Editing a nanobody against 4,4'-diaponeurosporenoate glycosyltransferase

Bacterial target: MSNSTRFDLSVIIPARNEAALIGRTLDAVLASIADLHTFDPHTNVEVFVIDDASSDQTREIVYRYTEHHGVRLLVCKHSKAASARNIGVRVTSGRVLVFVDADTLMAPHTLRAIKQHCDVQGHQAGITRLVSLEGGLRAWAWWTFWEHVRRLPVPRAKAMPALMFCTRDAFEQFGPFDENVRIGEEWPILARVYHAHPHLFIYDRTIPAQTSSRRMELQPWGYARTLLKYVWAILHVSGRIEYTDRLRHTSHHGKEPT

Starting nanobody, numbered sequentially along the chain: QVQLVESGGGLVQPGGSLRLSCAASGFISSYDIFGWFRQDPGKEREFVAALFERFGYTAYADSVKGRFTISRDNAKNTLYLQMNNPKPEDTAVYYCARATLVGRGGAFRLYYYWGQGTQVTVSS

The predicted pose of the binder on its target:
Amino acid sequence: MSNSTRFDLSVIIPARNEAALIGRTLDAVLASIADLHTFDPHTNVEVFVIDDASSDQTREIVYRYTEHHGVRLLVCKHSKAASARNIGVRVTSGRVLVFVDADTLMAPHTLRAIKQHCDVQGHQAGITRLVSLEGGLRAWAWWTFWEHVRRLPVPRAKAMPALMFCTRDAFEQFGPFDENVRIGEEWPILARVYHAHPHLFIYDRTIPAQTSSRRMELQPWGYARTLLKYVWAILHVSGRIEYTDRLRHTSHHGKEPT
Amino acid sequence: QVQLVESGGGLVQPGGSLRLSCAASGFISSYDIFGWFRQDPGKEREFVAALFERFGYTAYADSVKGRFTISRDNAKNTLYLQMNNPKPEDTAVYYCARATLVGRGGAFRLYYYWGQGTQVTVSS
């Protein structure tokens, strides 16, 4: 028996031990859906939380949204964030994929802007502006630095998305997320889209997303440790990205969509 | 039961101002979304402005942005639309709306409760 519901946008939220913020993250997603439906009431949006073996109250908080707001929850065994995101893609059917971290609050106009980017302007992938949820000077300096890096006109600089989007077609061509990488698993997709079609990649700085630096704030030397991890990932993950420069890749993906 | 009653419509000169009011009664939640829509004769209702009270966020149609302001008086449970610099194109019946986002089977929909409407005429 076929499911007749067709989704336009799939919001995928990987979560592990995010009880502090997951409720606010989901509220922001629902507000963005409501904003979208005010302007375009026929767009079908699905929301899937992929719980990666949380041991705190994360699932209990998400359950409040499954009963009252139609948010869907899938619980998986402990895995890497890349595996949770890939699972999210497999269980959803939207033409546009929106990945948002469980500690990131999207602006209310976010989903409407993403839909316009993909449906009207023809963009295949994009990232949004990141701002600090906590508001401290260190967090401000951190996100300001990475904002400048991400504006550089090079594929390797398209890094650090707490919120990213791509079309399902682009994900099929340039994905999946690399499950063998601990940090930066989503960066190669962004870099590949930018390398192949730089005009179809968008960094929309008019869409702010508030993201938490709590983990960096709570750890000894947290910002420095995280910087070193990201430099390592840029050198080892982004430097090893295989770009498809050859057009003689005769696509043998005659797989019929199901 | 939620009831919405608009008032303050009437005739206004281009470049003037007019303030619409919407008195809400019945059960009201902080998760409710309140808005104004308008309808020309023979056309479908058109979005004008919305207030997402839980988030302190307002949204406006491009055609009214910068000229209209939505607000709410929590003490009086009254929604307002301040219409500054109205144009003849703004002539319509204006409806107050309350909306609830409902998710069912993973699909989300806004369900609206409507007022009866108030006529605004901008002289040409």

All structures and outcomes described here were computed, and none was measured.

The first mutant, A59N+G105R, ranked level with the starting design, which remained the incumbent. In CDR2, Asn59 rested against target Phe39 as alanine had. In CDR3, Arg105 only grazed target Phe7, so neither larger side chain found a new partner.

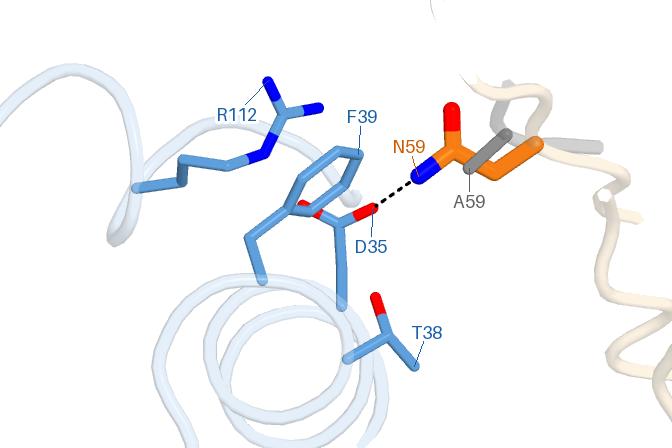
A59N near target Thr38 and Phe39, with the old side chain gray, the new one orange and target residues blue. Each close-up shows one of several predicted models, with close polar atoms joined by dashes; a bond that most other predictions lack is treated as absent in the text.

F52S+R109S was predicted to diminish binding sharply. Phe52 in CDR2 had covered Ala34 and Asp35 on a target helix, and serine made no lasting contact. CDR3 also lost the hydrogen bond from Arg109 to target Asn44. Either loss could have been responsible.

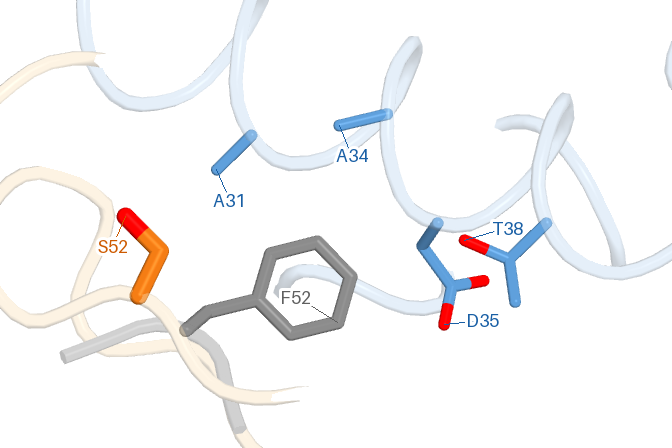
F52S with target Ala31, Ala34 and Asp35.

F55W ranked higher and became the incumbent. Tryptophan kept this CDR2 position's contacts with target Asp27 and Ala31 and also reached target Pro108. The larger ring probably helped by bridging the helix and the neighboring loop.

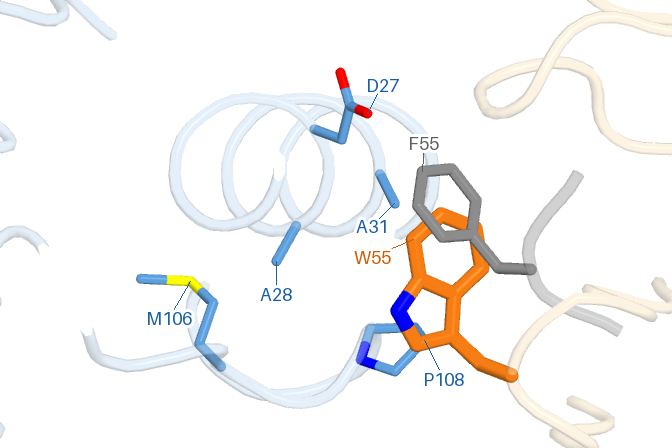
F55W with target Asp27, Ala31 and Pro108.

The calculation strongly disfavored L110F+Y112T, both in CDR3. Phe110 added target Ile33 to leucine's partners, Ala34 and His37, while Thr112 lost tyrosine's light touch on target His37 and Thr38. Elsewhere, binder Tyr57 lost a hydrogen bond to target Arg112, and binder Ala59 left target Phe39. The added bulk may have unsettled the fit.

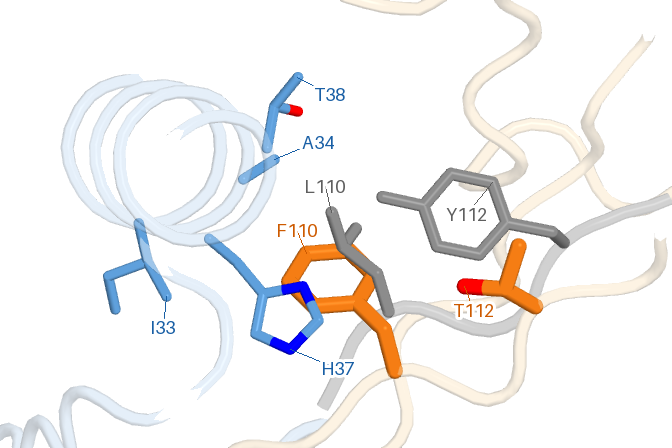
L110F+Y112T with target Ile33, Ala34, His37 and Thr38.

L101P ranked far lower. Leucine in CDR3 had lain against target Leu30 and Ile33, and the mutant could not be placed reliably. Proline shortens the hydrophobic reach and constrains the backbone, and either effect might have disrupted the loop.

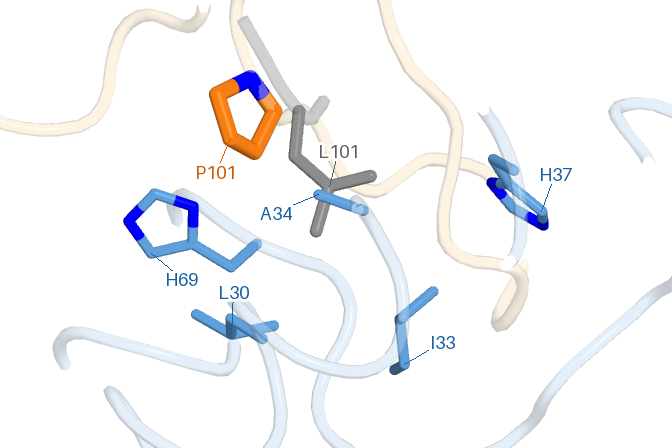
L101P with target Leu30 and Ile33.

Y57V was predicted to destabilize the complex greatly. Tyr57 in CDR2 had contacted target Pro108 and His109 and hydrogen-bonded to target Arg112. Of these, valine kept only Pro108, suggesting that the site needed a longer side chain with a polar end.

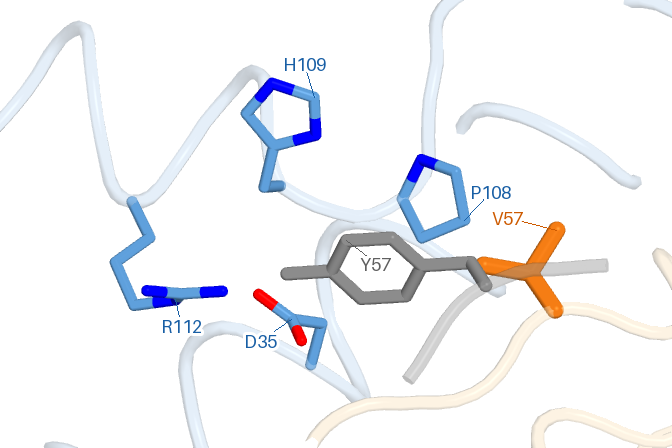
Y57V with target Pro108, His109 and Arg112.

Y31I+I33V, in CDR1, was favored by the calculation and carried forward. Binder Ile31 retained contact with target Leu30 but gave up tyrosine's contacts with target Asp27 and His69, including a hydrogen bond to Asp27. Binder Val33 only brushed target Ala34, where isoleucine had sat closely. These reduced contacts did not explain the gain.

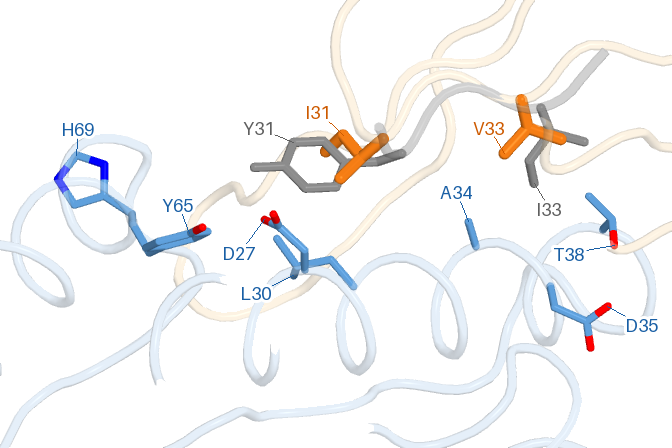
Y31I+I33V with target Asp27, Leu30, Ala34 and His69.

R54K+L110F fell far below the incumbent. Lysine kept the positive charge in CDR2 but lost the salt bridge from Arg54 to target Asp27, and binder Trp55 shifted along the helix. Phe110 met the same target residues as leucine, Ala34 and His37. The broken bridge was a plausible cause, although L110F had now appeared in two poorly ranked mutants.

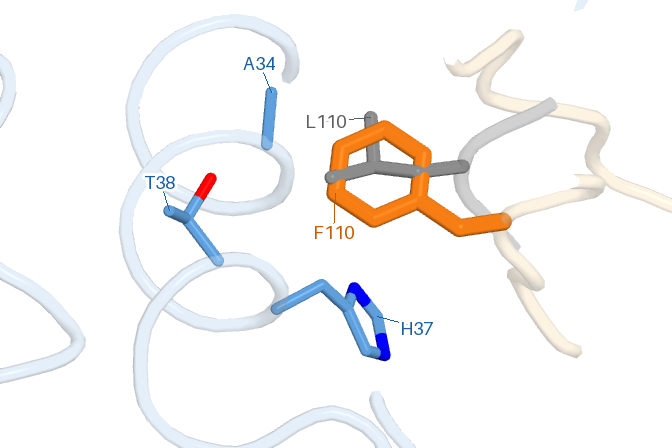
L110F with target Ala34, His37 and Thr38.

With R54G+Y57I, predicted binding diminished steeply, and no dependable placement emerged. Glycine could not replace the salt bridge to target Asp27, nor could isoleucine supply the hydrogen bonds that Tyr57 made to target Asp35 and Arg112. Removing both polar anchors probably left CDR2 poorly secured.

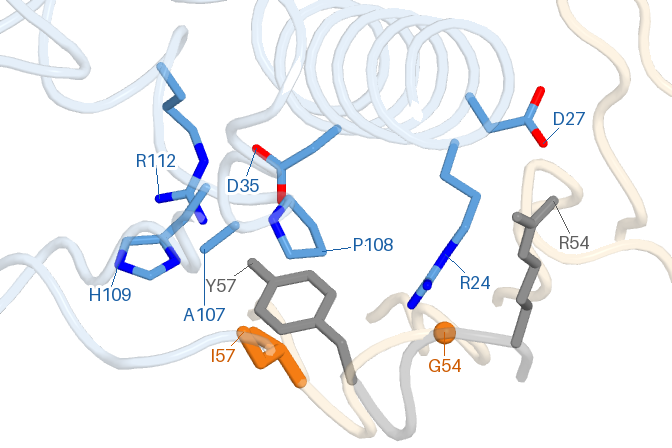
R54G+Y57I with target Asp27, Asp35 and Arg112.

W55F+L110E also ranked far lower, with the binding geometry left uncertain. It undid the favorable tryptophan and put a charge where Leu110 had covered target Ala34 and His37. Since the starting design had docked with Phe55, the cost of burying glutamate was the likelier problem, though it was not tested alone.

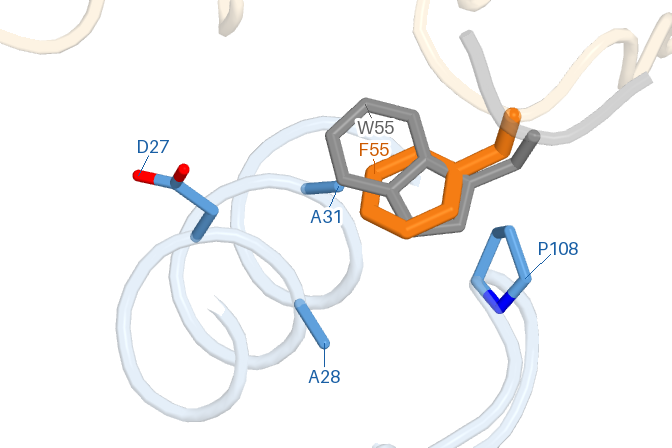
W55F with target Asp27, Ala28, Ala31 and Pro108.

A59Y+L110Y was heavily disfavored. Tyr59 lost alanine's contact with target Phe39, and Tyr110 only skimmed target Ala34. The nanobody shifted, pulling its framework Phe47 off target Thr38 and Phe39 and bringing its Phe27 against target Arg64, Tyr65 and His68. One or both tyrosines may have been too large for the original arrangement.

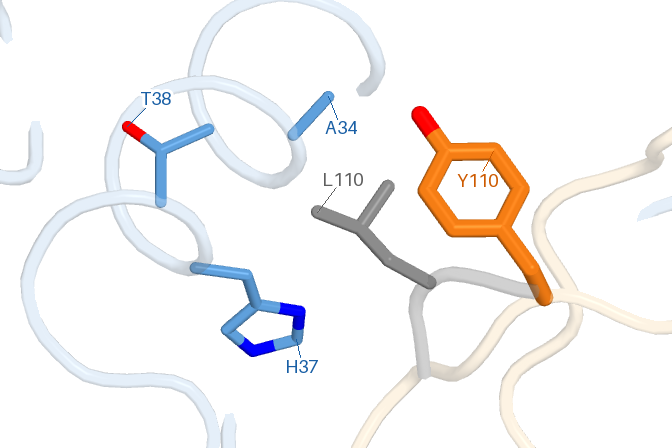
L110Y with target Ala34, His37 and Thr38.

S30G+A99M was predicted to boost binding and became the incumbent. Gly30 in CDR1 traded a faint contact with target Asp27 for one with His69, and Met99 in CDR3 just reached target Thr38. Binder Ile31 gained contact with target Ala31. A subtle settling of the loops might account for the gain, but neither edit could be credited separately.

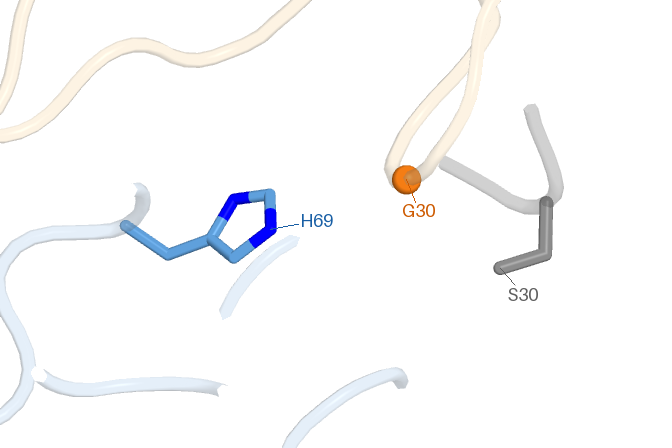
S30G near target His69, with the old binder laid onto the new pose.

R104S+F108Y, in CDR3, left the ranking essentially unchanged and was not kept. Position 104 had no lasting target contact either way. Binder Phe108 had nestled among target Leu30, Ile33, Val45, Val47 and the loop from His69 to Val71. Tyrosine preserved all but the Val71 contact and hydrogen-bonded to the backbone of His69 and Gly70. Those bonds may only have repaid the cost of burying a hydroxyl.

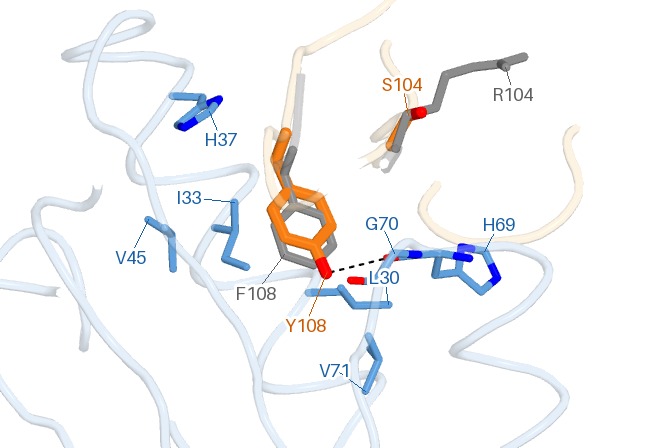
R104S+F108Y with target Leu30, Ile33, Val45, His69 and Gly70.

For Y57E+L101I, the calculation showed no clear preference, so the incumbent stayed. Glu57 lost tyrosine's hydrogen bonds and brought a like charge near target Asp35, but it kept contact with target Pro108 and hydrogen-bonded to target His109. Ile101 still covered target Leu30 and Ile33, added Ala34, and formed a backbone hydrogen bond to target His69. The gains and losses may have canceled.

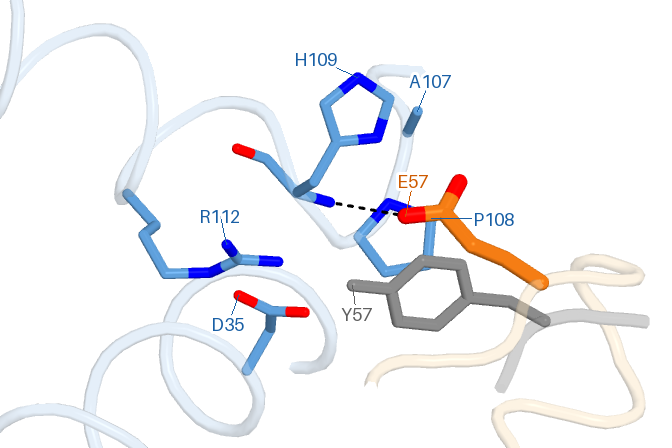
Y57E with target Asp35, Pro108, His109 and Arg112.

F52I+L101Y ranked far lower and could not be docked convincingly. Isoleucine removed the flat ring lying over target Ala31, Ala34 and Asp35, while tyrosine put a bulky, polar-tipped ring where leucine had met target Leu30 and Ile33. Either could have spoiled the fit along the helix.

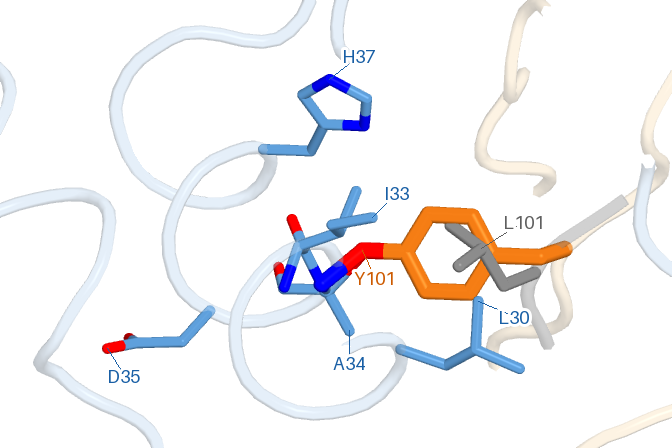
L101Y with target Leu30, Ile33 and Ala34.

The best design overall carried S30G+Y31I+I33V+F55W+A99M. It ranked far higher than the start, and its interface was predicted with confidence.

Final sequence: QVQLVESGGGLVQPGGSLRLSCAASGFISGIDVFGWFRQDPGKEREFVAALFERWGYTAYADSVKGRFTISRDNAKNTLYLQMNNPKPEDTAVYYCARMTLVGRGGAFRLYYYWGQGTQVTVSS

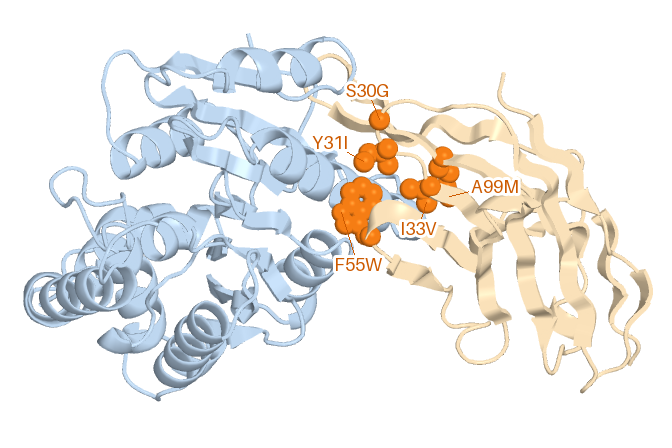
The final complex, with the target pale blue, the binder pale orange and side chains that differ from the start as orange spheres.

The predictions favored a binder that covered the target helix from Asp27 to Phe39 with closely fitted hydrophobic side chains. These were aromatic Phe52 over target Ala31 and Ala34, Trp55 reaching target Pro108, and framework Phe47 against target Thr38 and Phe39. CDR3 supplied leucine or possibly isoleucine at 101, phenylalanine or tyrosine at 108 between the helix and target Val45 and Val47, and leucine at 110. In CDR1, the smaller Ile31 and Val33 were favored as a pair, as was Gly30 together with Met99 in CDR3.

The preferred designs also kept polar anchors: Arg54 for target Asp27, Arg109 for target Asn44, and a long hydrogen-bonding side chain at 57 facing target His109 and Arg112. The calculations argued against proline at 101 and valine at 57. On the weaker evidence of paired edits, they also disfavored losing the ring at 52, replacing Arg54, placing tyrosine at 59 or 101, and putting an aromatic or acidic residue at 110.